# Mutating a minibinder against a Vibrio helix-turn-helix protein

The starting design was a helical minibinder of 83 residues with no reliably predicted position on its target, a helix-turn-helix domain-containing protein from Vibrio. Nothing was measured experimentally: all structures and binding effects were computed.

Target sequence, possibly one domain of the protein: MQDVRTKAAQIQSATYRKQRASRLEQARITKGLSLQELADLIGMDRKTLSKVEQGESNVKAKDLELIALFTEQDIQWLMFGDVHKLRESAIKDDYHE

Starting binder sequence: SKKEKRRLLARAAEYVGIYAYEVFEDNDFDESDLRLVIDGIRKQVEGLGDKEVMYYLEKIAEAKTIEELQKYVDKFLEVIEKQ

A model of the two together, with the target as the first chain:
């Protein structure tokens, strides 16, 4: 098995899952959707969506696509957070290498 | 800037490593899911113009087995460490 999944990666994975879950919950609430309403829209069991939003279960990228669609959020922001702003700054400073 | 390039690449390496770890722990290798996740990471770094980084991200996205995924994630991380 791959050494890259050391203890540090295990700890970081849990942190990233919780941070992603928080963004998912905030996106739903900001759109004004209940857990049941979003679950129905994306074809997911309400209990499963609750676990995803609490960081207790992973979420597949296909489900993230649906969540992004119905919450009107950028899927890259849901998945990774604010990395997008760093990319734009790097492009401006180091254009066309 | 070069400092900003290093930060962005370090973040990409972190996400790739975490995703790979989750695939191994869940024993849930899925080619379509991998492609979608890696394409999102690619979009975050494609503007840097680093052809070697982009090459290994594509090799990761094309992986057909967990063994191929591990191989190309390791090579990708080596490329980032050289920066």
């Amino acid at each position: 098995m791959q050494d890259v999944r050391t203890k540090a990666a295990q700890i970081q994975s849990a942190t990233y899952r919780k941070q992603r879950a928080s963004r998912l919950e905030q996106a739903r609430i900001t759109k004004g959707l209940s857990l049941q309403e979003l679950a129905d829209l994306i074809g997911m069991d309400r209990k499963t969506l609750s676990k995803v939003e609490q960081g207790e279960s992973n979420v597949k990228a296909k489900d993230l696509e649906l969540i992004a669609l119905f919450t009107e959020q950028d899927i890259q922001w849901l998945m990774f957070g604010d990395v997008h702003k760093l990319r734009e700054s790097a492009i401006k400073d180091d254009y066309h290498e | 800037s070069k400092k900003e390039k290093r930060r962005l690449l370090a973040r990409a390496a972190e996400y790739v490593g975490i995703y790979a770890y989750e695939v191994f722990e869940d024993n849930d290798f899925d080619e379509s899911d991998l492609r979608l996740v890696i394409d999102g990471i690619r979009k975050q770094v494609e503007g840097l113009g680093d052809k070697e980084v982009m090459y290994y991200l594509e090799k990761i996205a094309e992986a057909k087995t967990i063994e191929e995924l591990q191989k190309y994630v390791d090579k990708f991380l080596e490329v980032i460490e050289k920066q």

Each design was made from, and compared with, the best one so far, called the parent sequence. Residues belong to the binder unless identified as the target's.

## Design 1: p.Glu4Phe/p.Asp28Asn

The p.Glu4Phe/p.Asp28Asn form was predicted to grip the target less tightly. It removed negative charges from helix 1 and a loop, but neither parent nor variant could be placed well enough to explain the loss.

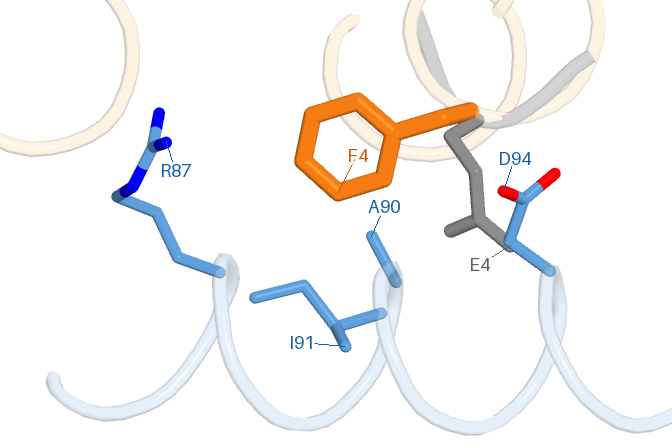
Close-up of p.Glu4Phe with the parent overlaid on the new pose, showing the old side chain in gray, the new in orange, and target Arg87, Ala90, Ile91 and Asp94 in blue. In every panel, a dashed line is a polar contact in that particular model; some don't hold up in repeat predictions, and the text doesn't count them.

## Design 2: p.Glu4Lys/p.Tyr21His

The modelled interaction of the p.Glu4Lys/p.Tyr21His variant lost strength against the parent sequence. In helix 1, a charge was reversed and an aromatic ring became smaller and more polar. The binding position remained unresolved.

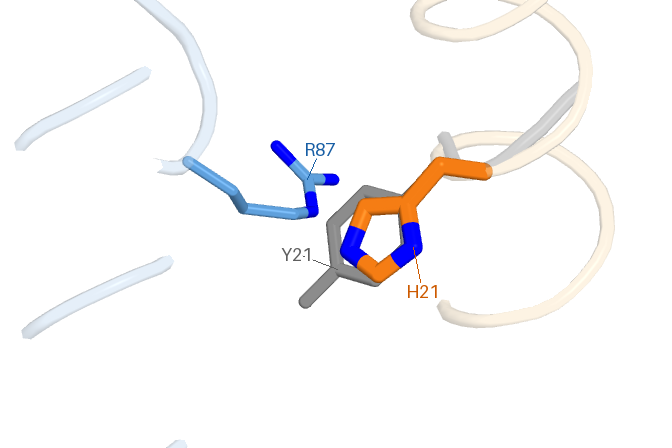
The p.Tyr21His site and target Arg87, with the parent overlaid on the new pose.

## Design 3: p.Glu14Ser/p.Glu25Asp

The p.Glu14Ser/p.Glu25Asp mutations weakened predicted binding. Both shortened helix 1 side chains. Serine and aspartate suit helices less well than glutamate, which may have mattered, but there were no dependable contacts to examine.

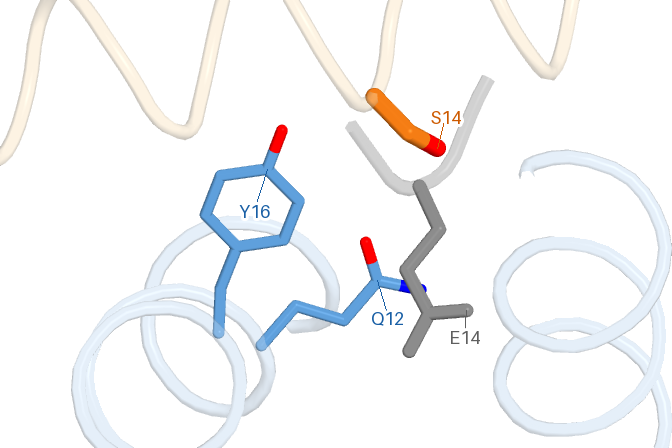
The p.Glu14Ser site with target Gln12 and Tyr16.

## Design 4: p.Lys2Glu

Applied to the parent sequence, p.Lys2Glu was roughly neutral for computed binding. This charge reversal at the start of helix 1 left the placement uncertain and was not kept.

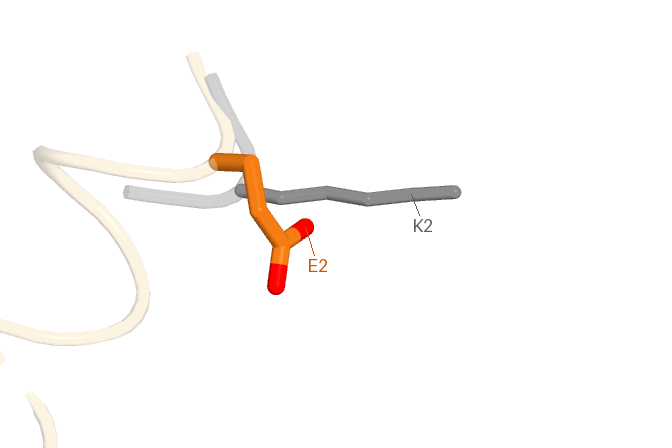
The p.Lys2Glu site, with the parent overlaid on the new pose and no target residue near enough to draw.

## Design 5: p.Ala20Val

The p.Ala20Val form was expected to hold the target less tightly. Valine branches close to the backbone and may have fitted helix 1 less comfortably, although no trustworthy pose supported that inference.

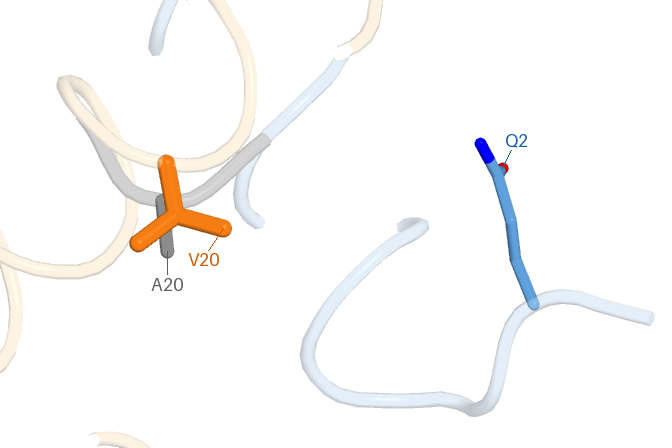
The p.Ala20Val site with target Gln2.

## Design 6: p.Ile41Leu

The predicted interaction of the p.Ile41Leu variant lost strength against the parent. This helix 2 side chain kept its size and hydrophobicity, suggesting that shape mattered, though its contacts could not be established. The starting design remained the parent sequence.

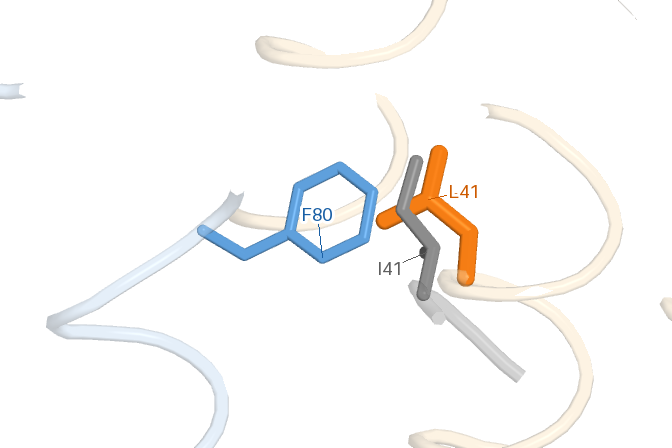
The p.Ile41Leu site with target Phe80.

## Design 7: p.Glu4Asp/p.Leu48Val

The p.Glu4Asp/p.Leu48Val mutations greatly improved predicted binding, and a well-defined pose emerged. Asp4 in helix 1 rested against Leu86, Ser89 and Ala90 of a target helix, hydrogen-bonding to that serine. Val48, in a loop, also met target Ala90.

Both side chains were shorter, perhaps letting the binder approach more closely, but neither could be credited alone. Both were carried forward.

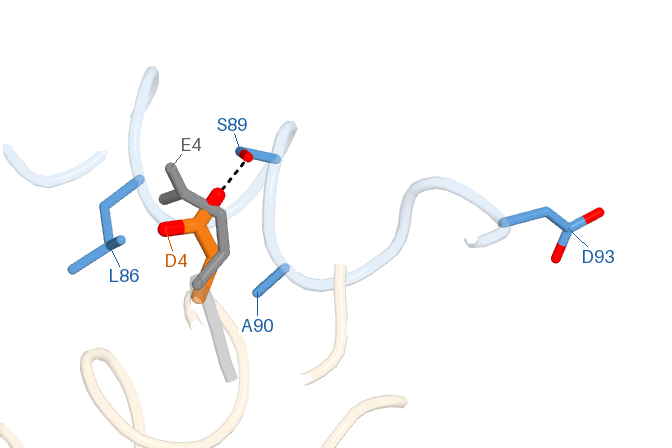
The p.Glu4Asp site with target Leu86, Ser89, Ala90 and Asp93.

## Design 8: p.Glu22Tyr/p.Glu46Tyr

Applied to the new parent, p.Glu22Tyr/p.Glu46Tyr strongly disfavored modelled binding. Glu22 in helix 1 had made a hydrogen bond to target Ser13 and a salt bridge with target Arg17, while the loop backbone at Glu46 had bonded to target Arg87. With two bulky, uncharged rings in their place, the pose became uncertain, possibly through crowding or lost charge attraction.

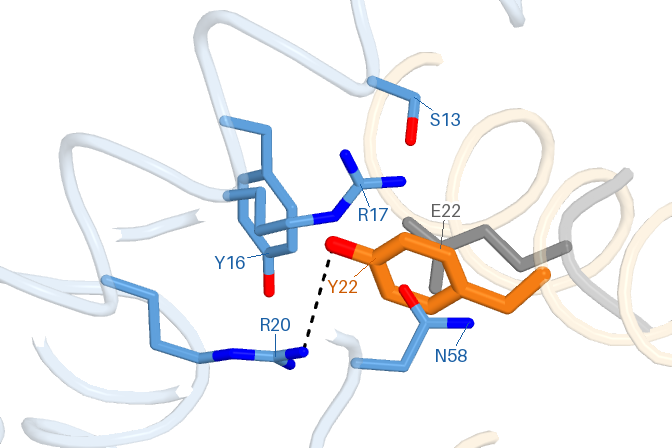
The p.Glu22Tyr site with target Ser13, Tyr16, Arg17, Arg20 and Asn58.

## Design 9: p.Leu8Phe/p.Arg11Asp

The p.Leu8Phe/p.Arg11Asp form was predicted to grip far less tightly. Along helix 1, Leu8 had nestled against target Leu86, Arg87 and Ala90, and Arg11 against target Val83. The variant had no reliable placement. Phenylalanine may have been too large, or the short, charged aspartate a poor neighbor for valine.

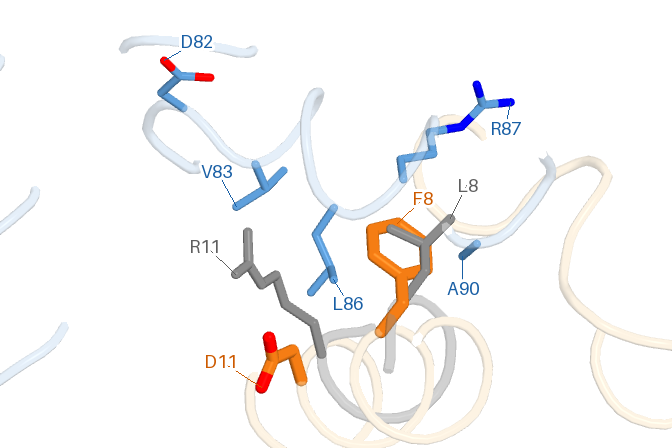
The p.Leu8Phe/p.Arg11Asp sites with target Asp82, Val83, Leu86, Arg87 and Ala90.

## Design 10: p.Ser1Asn/p.Asp4Tyr

The computed interaction of the p.Ser1Asn/p.Asp4Tyr variant lost strength against the parent. Ser1 had formed backbone-to-backbone hydrogen bonds with target Ser89 and Lys92, whereas Asn1 only grazed that region. Tyr4 retained the packing of Asp4 but not its hydrogen bond.

Elsewhere, Arg11 left target Val83 and Asp30 lost its salt bridge with target Lys60. Extra bulk apparently did not compensate for the missing bonds.

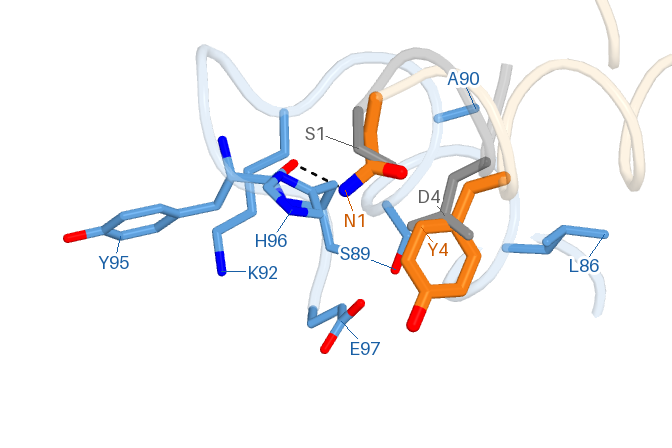
The p.Ser1Asn/p.Asp4Tyr sites with target residues including Leu86, Ser89, Ala90 and Lys92.

## Design 11: p.Tyr21Gln/p.Lys43Arg

The p.Tyr21Gln/p.Lys43Arg mutations sharply weakened predicted binding. Tyr21 had covered target Ala9, Gln10 and Ser13; Gln21 kept the first two but exchanged the serine for target Thr6. In helix 2, position 43 traded packing against target Gln76 for a backbone hydrogen bond to target Arg87.

The bridge from Asp30 to target Lys60 also vanished. Losing the broad aromatic surface may have contributed, but that change was not tested alone.

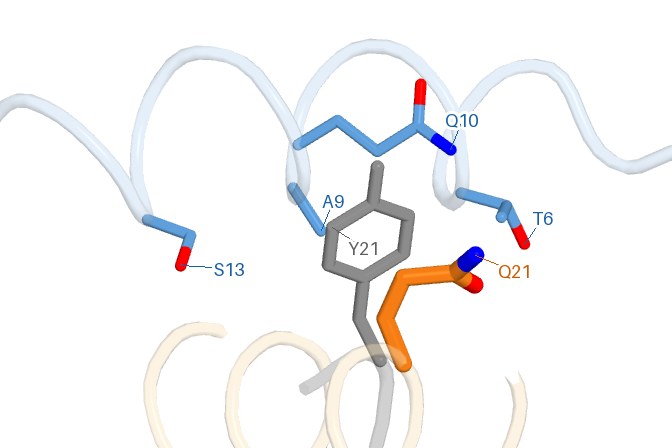
The p.Tyr21Gln site with target Thr6, Ala9, Gln10 and Ser13.

## Design 12: p.Gly17Leu

Applied to the parent sequence, p.Gly17Leu favored predicted binding. Gly17 had made no consistent contact, whereas Leu17 reached from helix 1 to target Ala9. Added hydrophobic contact, and perhaps a steadier helix, apparently outweighed the loss of the salt bridge between Glu22 and target Arg17. The mutation joined the parent sequence.

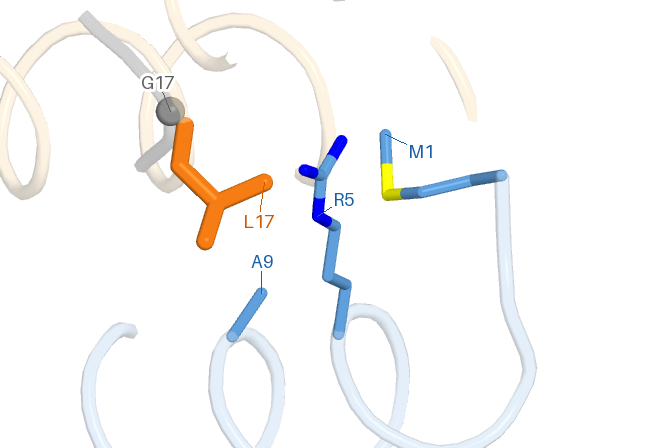
The p.Gly17Leu site with target Met1, Arg5 and Ala9.

## Design 13: p.Asp4Ser/p.Glu81Ser

The p.Asp4Ser/p.Glu81Ser form was expected to grip much less tightly. Ser4 lost contact with target Leu86 and hydrogen-bonded to target Asp93 instead of Ser89. Position 81, in helix 4, had no persistent contact before or after.

Lys5 gained a salt bridge with target Asp94, but Ser1 lost its backbone bond to target Ser89, and Lys43 left target Gln76. This suggested an unfavorable shift at the binder's amino terminus.

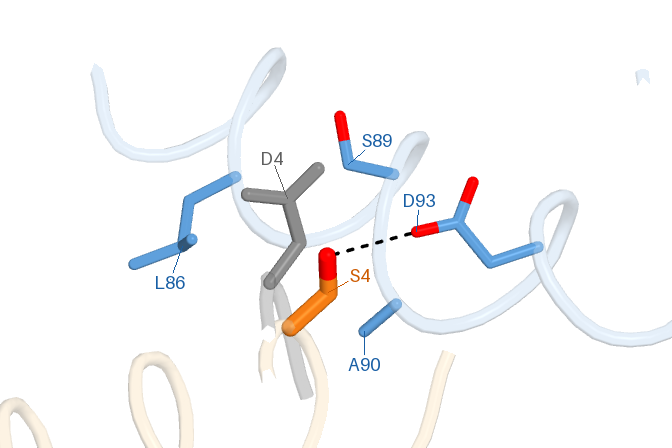
The p.Asp4Ser site with target Leu86, Ser89, Ala90 and Asp93.

## Design 14: p.Arg11Lys/p.Glu22Tyr

The modelled interaction of the p.Arg11Lys/p.Glu22Tyr variant lost a great deal of strength. In the parent, Arg11 had touched target Val83 and hydrogen-bonded to the backbone of target Phe80, while Glu22 had bonded to target Ser13. The variant could not be placed with confidence. This repeated the earlier result with Tyr22, casting suspicion on it without clearing Lys11.

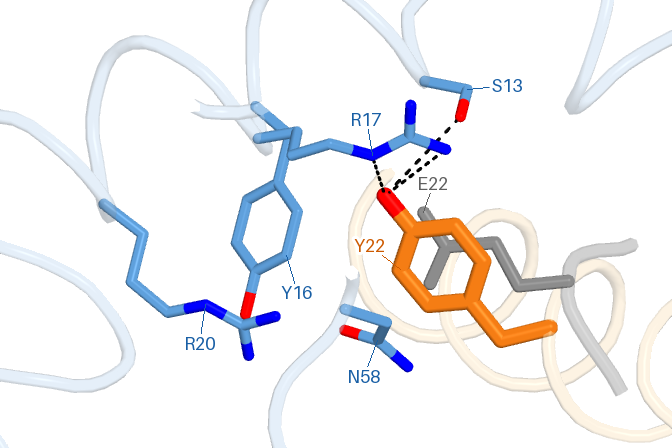
The p.Glu22Tyr site with target Ser13, Tyr16, Arg17, Arg20 and Asn58.

## Design 15: p.Arg11Glu/p.Asp33Phe

The p.Arg11Glu/p.Asp33Phe mutations greatly weakened computed binding. Glu11 gave up the arginine's contacts and merely brushed target Leu86. In helix 2, Asp33 had lain against target Lys60 and bonded to the backbone of target Ala61; Phe33 packed against target Ala61 and Met79 without that bond.

Glu22 also lost target Ser13, and Asp30 its bridge to target Lys60. New contacts from Ser1, Lys5 and Tyr21 apparently could not offset the disrupted polar network.

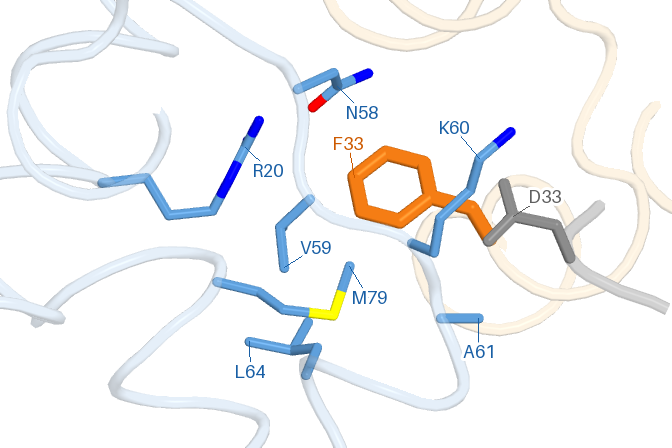
The p.Asp33Phe site with target residues including Lys60, Ala61 and Met79.

## Design 16: p.Arg11Phe/p.Ile18Val

Applied to the parent sequence, p.Arg11Phe/p.Ile18Val favored predicted binding. Phe11 gave up arginine's hydrogen bond but packed against both target Phe80 and Val83, a nonpolar patch suited to an aromatic ring. The smaller Val18 kept isoleucine's contacts with target Gln12, Ser13 and Tyr16 and added target Ala9.

Nearby, Glu14 gained packing against target Gln12 and Tyr16, and Tyr15 exchanged a hydrogen bond to the backbone of target Phe80 for one to target Arg20. Val48 lost contact with target Ala90. Helix 1 may have seated better, though the two mutations' contributions could not be separated. Both were kept.

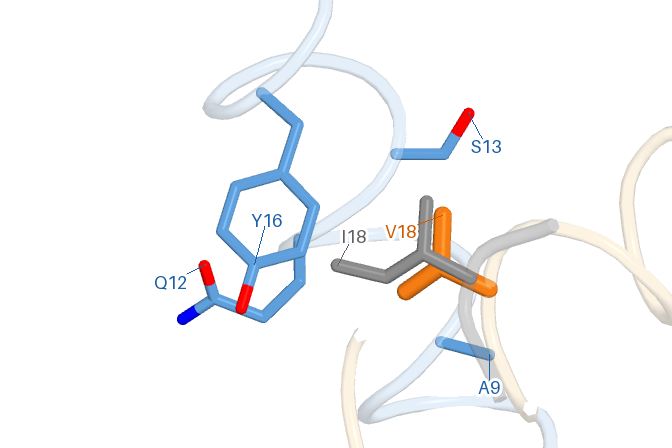
The p.Ile18Val site with target Ala9, Gln12, Ser13 and Tyr16.

## The final design and what the target wants

The best design carried p.Glu4Asp/p.Arg11Phe/p.Gly17Leu/p.Ile18Val/p.Leu48Val. It had a confidently modelled interface and far better predicted binding than the start.

Final binder sequence: SKKDKRRLLAFAAEYVLVYAYEVFEDNDFDESDLRLVIDGIRKQVEGVGDKEVMYYLEKIAEAKTIEELQKYVDKFLEVIEKQ

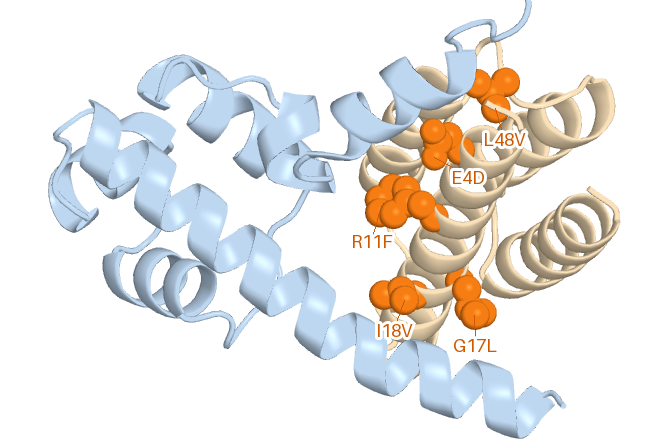
The whole final complex, with the target pale blue, the binder pale orange and side chains differing from the start as orange spheres.

The predictions favored a helix 1 that spanned two target surfaces. On one, Leu8 and Phe11 supplied hydrophobic packing along the stretch from target Phe80 to Ala90, while the Ser1 backbone and the short, acidic Asp4 hydrogen-bonded to target Ser89. On the other, aliphatic Leu17 and Val18 and aromatic Tyr21 gathered around target Ala9, with Glu14 and Tyr15 against target Tyr16. Of the retained mutations, only p.Gly17Leu was tested alone.

Polar partners completed the favored interface: Glu22 bonded to target Ser13 and Asn58, Asp28 and Asp30 paired with target Lys60, and Asp33 bonded to the backbone of target Ala61. From helix 2, Ile41 and Gln44 added packing against target Phe80.

The predictions disfavored Val20 and Leu41 individually. With less certainty, because the mutations came in pairs, they also argued against replacing Asp4 or Tyr21, putting an acid or lysine at position 11, or introducing aromatic rings at positions 8, 22, 33 and 46. Overall, they favored nonpolar side chains facing the target's nonpolar patches, with the surrounding acidic, hydrogen-bonding residues preserved.